# Shaping a nanobody for the IRS-1 PH domain

The target is the pleckstrin homology (PH) domain of rat insulin receptor substrate 1, an adaptor in insulin signalling. The site spans several strands and neighbouring loops, with a mix of basic, acidic and nonpolar side chains.

Target sequence: DVRKVGYLRKPKSMHKRFFVLRAASEAGGPARLEYYENEKKWRHKSSAPKRSIPLESCFNINKRADSKNKHLVALYTRDEHFAIAADSEAEQDSWYQALLQLHN

Starting nanobody: QVQLVESGGGLVQAGGSLRLSCAVSGRTISDLDMGWFRQAPGKEREFVAGISSDGSLRYVADSAKGRFTISRDNAKNSVYLQMDSLKPEDTALYYCAAAPALPGIWSRDEEDFDYWGQGTQVTVSS

Here is the predicted structure of the unmutated complex.
């Protein structure tokens, strides 16, 4: 059910985290964006993601930029405006398009 | 150097109220998102309440909804948690936390908060 993986930054802390985008599946539940401390944690089967954000909980997903973060993607839910920071426009667009395909 | 100092904790009977304060020094809170987290013995630390830098967004966790109110006072560079109708399950060490604000971005992730206080104990007796 994995559709995309890679390192992105959390925009406030600037920490790099390993993100995993998962399609909906009977065993894994709804489509969701997850992240782990690093790739090693993700490959370790007993590790849980630090966060898992169901895409169905998002009412909007947008690309953004500001003076400090040029390549943001923001996921808007009732409880938060979760954001990821990519290192390039190409990386930003790739993640944005992947998220849109699963979000509809 | 940014420092957060919580106060206002203590022992209170169930149904009672407490007001926690978080005094911030070294930086104005006007450009900080502020939050309260708590940790009960043997449990993971959890988000309790948060308020955005401009005050436009507020969130209170479902377990405290309707009972806790977060507020900010920029003149005193402080953030408050008013806790009403306290229950024994609210017993925990309460931490104040701060994150640099980004326009239109709001998160309750613990790891997005760069600055933390040492915590103030709240104990609710039955």

Every structure and binding effect here comes from computation rather than experiment. Each candidate makes replacements in the working design, the best one so far. Residues are numbered sequentially along each chain, not by an antibody scheme.

## 1. What do P103T and D109R do in CDR3?

The pair is predicted to be deleterious. In the starting nanobody, P103 makes a backbone hydrogen bond to target R64, while D109 forms salt bridges with target K10 and R51 and hydrogen-bonds to Y35. The candidate cannot be placed reliably. Charge repulsion is a plausible cause, though losing the rigid proline may also matter.

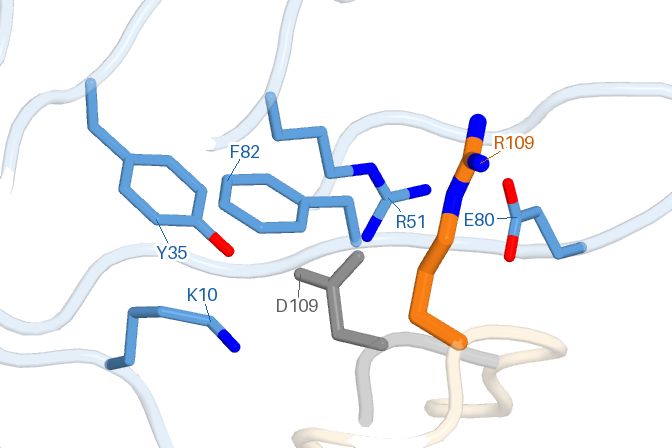
D109R near target K10, Y35 and R51, with the old side chain gray, the new one orange and target residues blue. Here and below, any dashes link polar atoms that lie close in one sampled model; a bond that most other predictions lack is treated as absent in the text.

## 2. How do L102I and W106S fare?

They are predicted to boost binding greatly, and both enter the working design. Isoleucine rests against target P11 and K12, as leucine does. Serine preserves tryptophan's contacts with target E80 and H81, including a backbone-to-backbone hydrogen bond with H81, and adds another bond to that backbone.

Elsewhere, binder L57 meets target H81, and the salt bridge to target D79 passes from binder R108 to K65. Neither replacement can take sole credit.

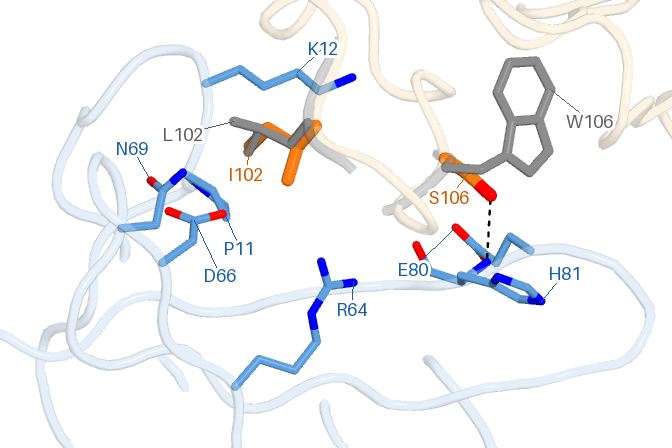
L102I and W106S with target P11, K12, E80 and H81.

## 3. What about I102R with S106Y?

This candidate is predicted to be strongly damaging. Arginine trades isoleucine's packing for a bond to the target's P11 backbone and a salt bridge with D66, but lies against the like-charged target K68. Tyrosine retains only the backbone pairing with target H81. Binder I105 also loses touch with target R64, so lost packing may outweigh the new polar contacts.

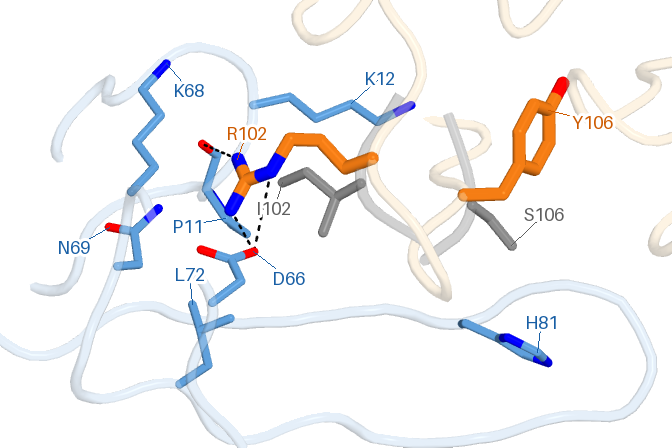
I102R and S106Y among target P11, D66, K68 and H81.

## 4. What follows from L57F and E111G?

Binding is predicted to diminish sharply. In CDR2, phenylalanine keeps leucine's contact with target H81. In CDR3, glycine merely grazes target S13, giving up glutamate's salt bridges to target K10 and R17 and hydrogen bonds to S13 and Y35. That lost network is the likelier cause.

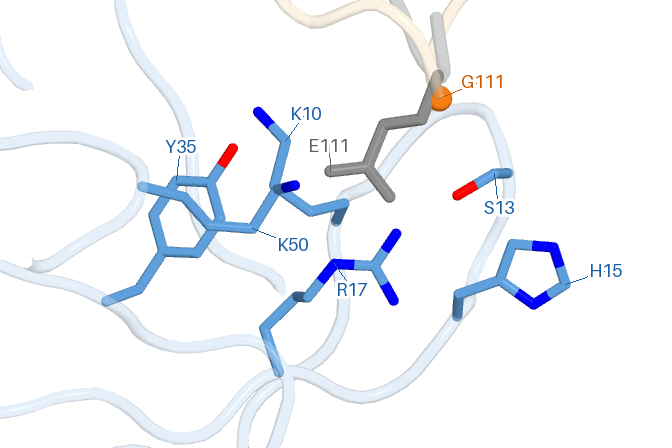
E111G beside target K10, S13, R17 and Y35.

## 5. How does S106Y combine with S107K?

The combination is predicted to be highly deleterious. In the working design, S106 bonds to the backbone of target H81, and S107 to target K12. No dependable complex emerges to show what replaces these bonds, but a new lysine near K12 could be repelled.

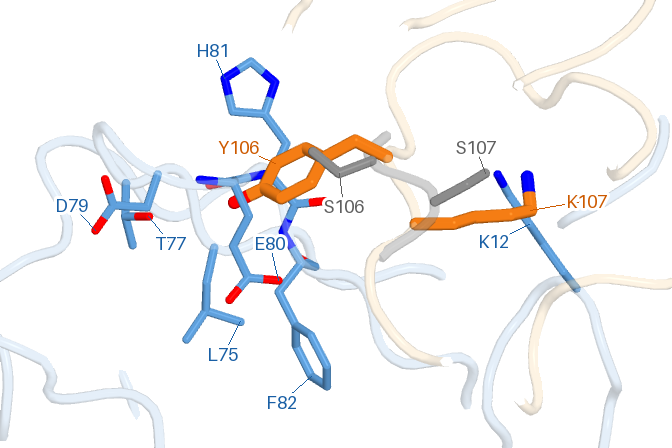
S106Y and S107K laid onto the earlier design's pose, near target K12, E80 and H81.

## 6. What does I105Q do alone?

It is predicted to diminish binding substantially. Binder I105 lies against R64 and A83 on the target's strands, whereas glutamine contacts target P11 instead. Binder I102 loses its own contact with P11, and binder P103 its bond to R64. Alanine and the hydrocarbon stem of arginine probably suit a less polar partner.

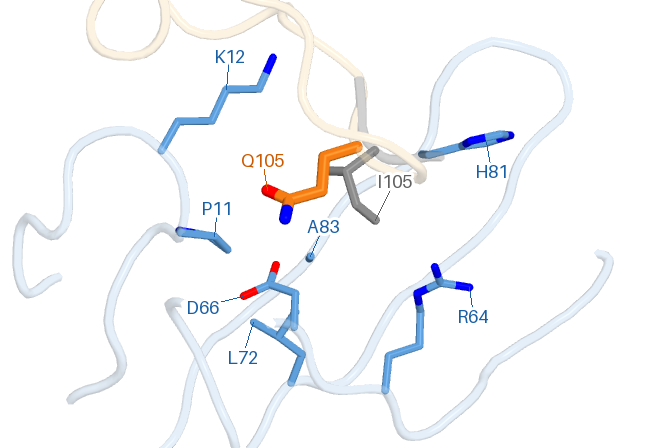
I105Q with target P11, R64 and A83.

## 7. What happens with S107N and D112W?

Together they are predicted to be very damaging. Both original residues engage target K12, S107 by a hydrogen bond and D112 by packing, and D112 also forms a salt bridge with target K10. The candidate's placement is uncertain, but a bulky, neutral tryptophan cannot supply that charge pairing.

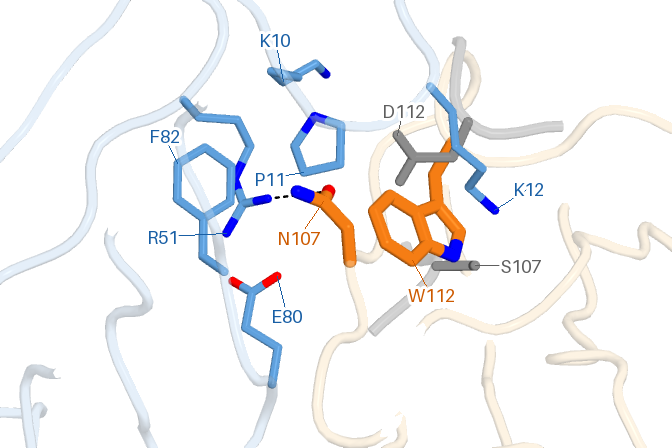
S107N and D112W near target K10, P11 and K12.

## 8. How do S107R and D112S compare?

These too are predicted to be strongly deleterious, and yield no trustworthy bound structure. Serine removes the acid facing target K10, while arginine puts positive charge where S107 bonds to target K12. With both small and large residues faring poorly at binder position 112, lost charge is a reasonable suspect, although both candidates also alter 107.

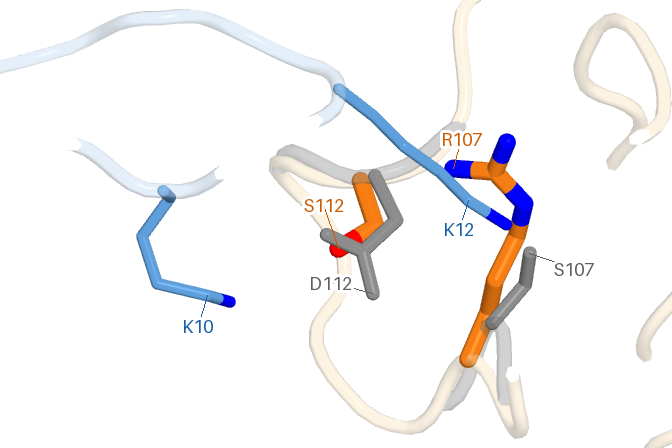
S107R and D112S overlaid on the earlier design's pose, with target K10 and K12.

## 9. What is the effect of D112K by itself?

Predicted binding falls steeply. Lysine reverses the charge of a residue that pairs with target K10 and touches K12, and no convincing binding mode remains. This isolates binder position 112 and suggests that the target's two lysines favor an acid there.

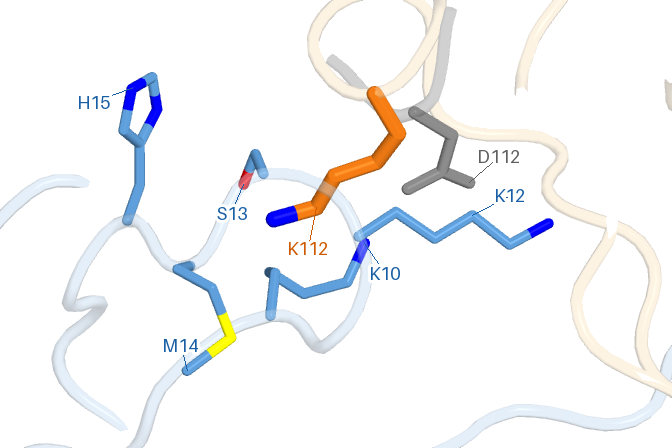
D112K laid onto the earlier design's pose, beside target K10 and K12.

## 10. And E111R?

This replacement is also predicted to be severely damaging. Binder E111 bridges target K10 and R17, so arginine would face two positive charges. The new contacts cannot be assigned, but the result fits candidate 4, which removes the same acid.

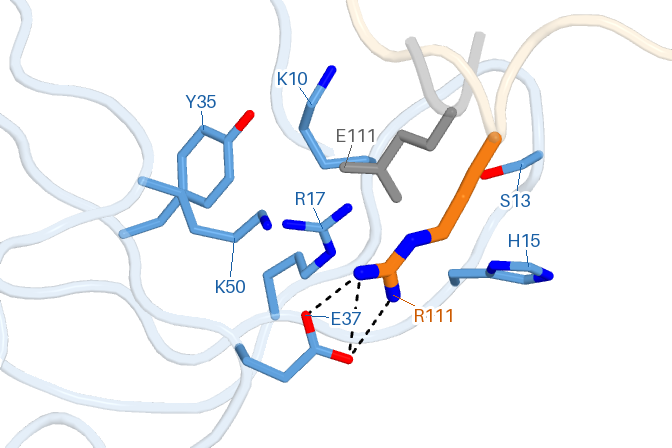
E111R among target K10, R17 and Y35.

## 11. Where do P100H and S106N lead?

They are predicted to diminish binding. Histidine only brushes target K12, losing proline's backbone hydrogen bond. Asparagine keeps serine's bonds to target H81 and its contact with E80, but no longer packs against H81. Either loss could contribute, despite a new salt bridge from binder R108 to target E80.

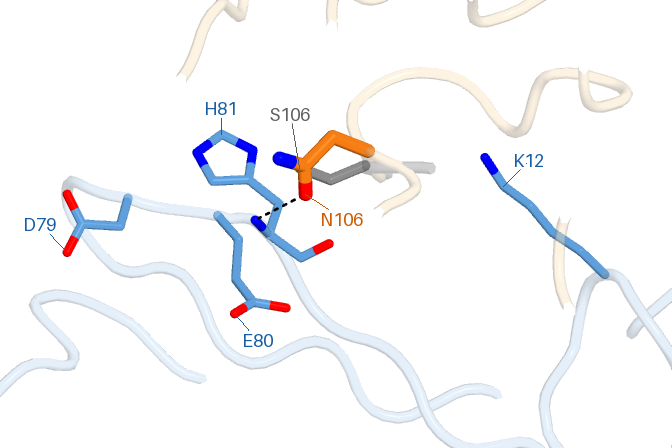
S106N with target D79, E80 and H81.

## 12. What comes of R108K and D114A?

The pair is predicted to be beneficial, and both are carried forward. Lysine still leans on target E80. It gives up arginine's bond to the target's D79 backbone, but also sheds a close approach to the positive target R51. Binder D62 likewise no longer sits near the like-charged D79.

Reduced repulsion may explain the gain. Neither residue at binder position 114 makes a lasting target contact, so its share is unclear.

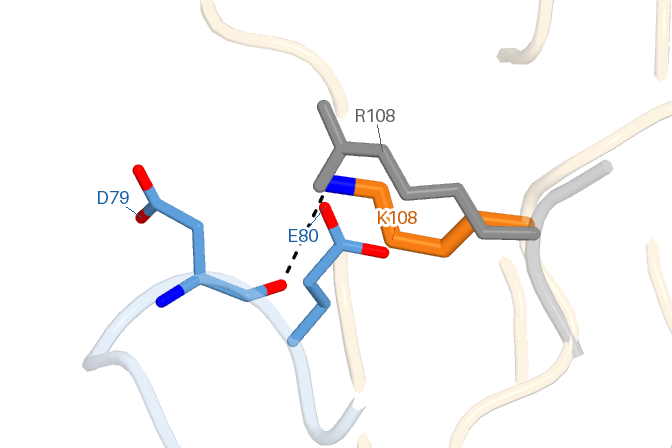
R108K beside target D79 and E80.

## 13. What changes with G104R and E111H?

This candidate is predicted to be deleterious. Arginine preserves glycine's backbone bond to target H81. Histidine nestles against target K10, R17 and Y35 and hydrogen-bonds to S13 and R17, but lacks glutamate's salt bridges. Filling the space seems a poor substitute for matching the charge, though G104R may contribute.

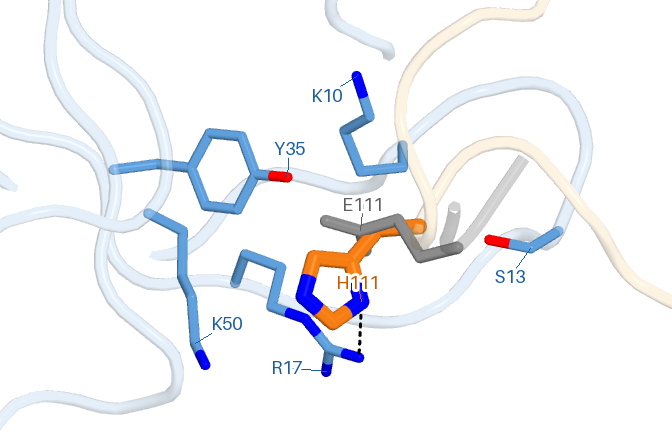
E111H with target K10, S13, R17 and Y35.

## 14. What does D33G do in CDR1?

It is predicted to weaken binding greatly. Binder D33 forms a salt bridge with target K12, which glycine cannot make, and the nanobody finds no well-defined position. This acid may be an anchor outside CDR3.

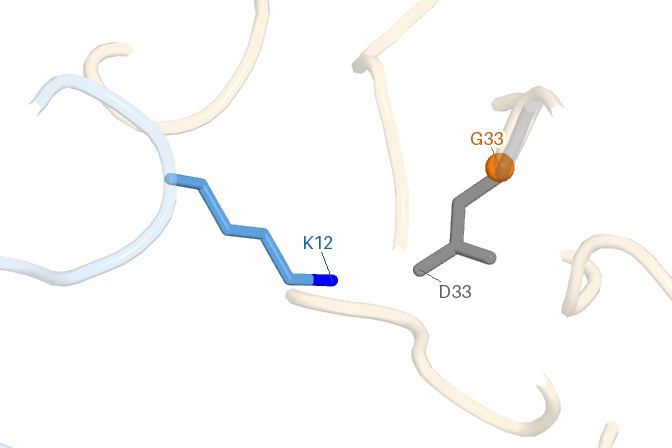
D33G overlaid on the earlier design's pose, next to target K12.

## 15. How does S106Y fare on its own?

It is predicted to be advantageous and joins the working design. Tyrosine keeps the backbone pairing with target H81 but loses serine's packing and extra bond, so its own contacts do not explain the gain. Its neighbours might: binder S107 switches its hydrogen bond from target K12 to E80, and binder K108 gains a backbone bond to E80.

Candidates 3 and 5 include the same replacement. Their partner replacements may be to blame, or tyrosine may depend on R108K and D114A, which both lack.

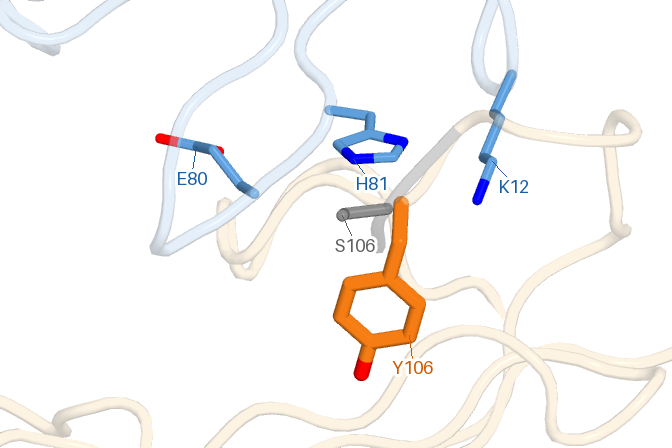
S106Y near target K12, E80 and H81.

## 16. What about D33L with L57I?

The pair is predicted to be highly damaging. Leucine cannot reproduce D33's salt bridge to target K12, and isoleucine reshapes the side chain resting on target H81. Without a reliable complex the cause is uncertain, but candidate 14 points toward the missing acid.

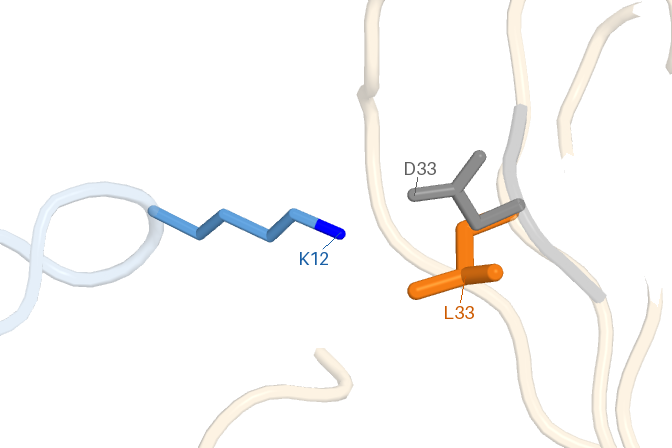
D33L laid onto the earlier design's pose, with target K12.

## 17. What difference does Y106N make?

It is predicted to diminish binding sharply. Asparagine retains the backbone pairing with target H81 and even adds a hydrogen bond there. Further along the loop, however, binder E111 loses its links to target K10 and Y35. The local gain may come at the cost of CDR3's overall seating.

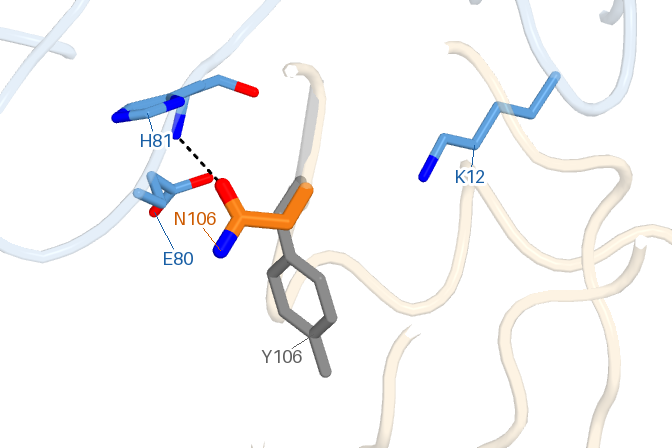
Y106N beside target K12, E80 and H81.

## 18. How do I102D and I105Y play out?

They are predicted to be strongly deleterious. Aspartate still touches target K12, but loses isoleucine's contact with target P11 and sits near the acidic D66. Tyrosine maintains the packing against target R64, H81 and A83. The contacts implicate I102D more, though neither replacement is tested alone.

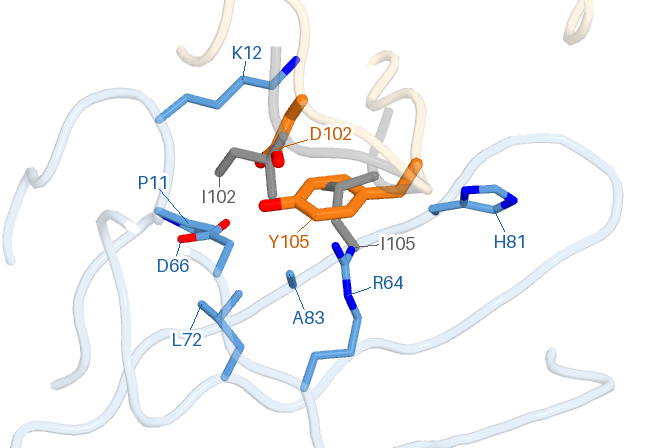
I102D and I105Y among target P11, K12, R64, D66 and A83.

## What this target wants from a binder

The best design is candidate 15, which carries L102I, W106Y, R108K and D114A relative to the start. Its interface is confidently modelled, and its predicted binding is far better than the starting nanobody's.

Final sequence: QVQLVESGGGLVQAGGSLRLSCAVSGRTISDLDMGWFRQAPGKEREFVAGISSDGSLRYVADSAKGRFTISRDNAKNSVYLQMDSLKPEDTALYYCAAAPAIPGIYSKDEEDFAYWGQGTQVTVSS

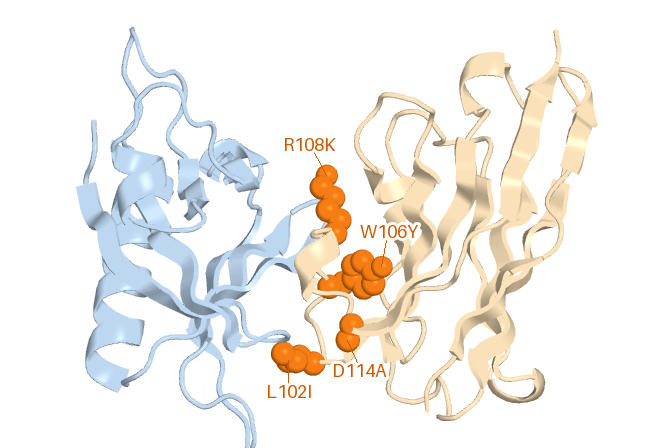
The final complex, with the target pale blue, the binder pale orange and side chains that differ from the start as orange spheres.

Above all, the predictions favor acids facing the target's basic residues: binder D33 against K12, E111 against K10 and R17, and D112 against K10. Single replacements support each of these. Binder D109, facing target K10 and R51, appears similar but is tested only in a pair.

They also favor nonpolar packing, with binder I102 on target P11 and K12, and binder I105 on target R64, H81 and A83. Binder position 106 pairs with H81 through its backbone, and in the final setting prefers tyrosine to serine or asparagine. Lysine at binder position 108 is favored together with alanine at 114.

The changes to avoid are removing or reversing the interface acids, putting glutamine at 105, and probably placing any charge at 102 or a positive one at 107. An added hydrogen bond or salt bridge is not expected to help if it unsettles the rest of the loop.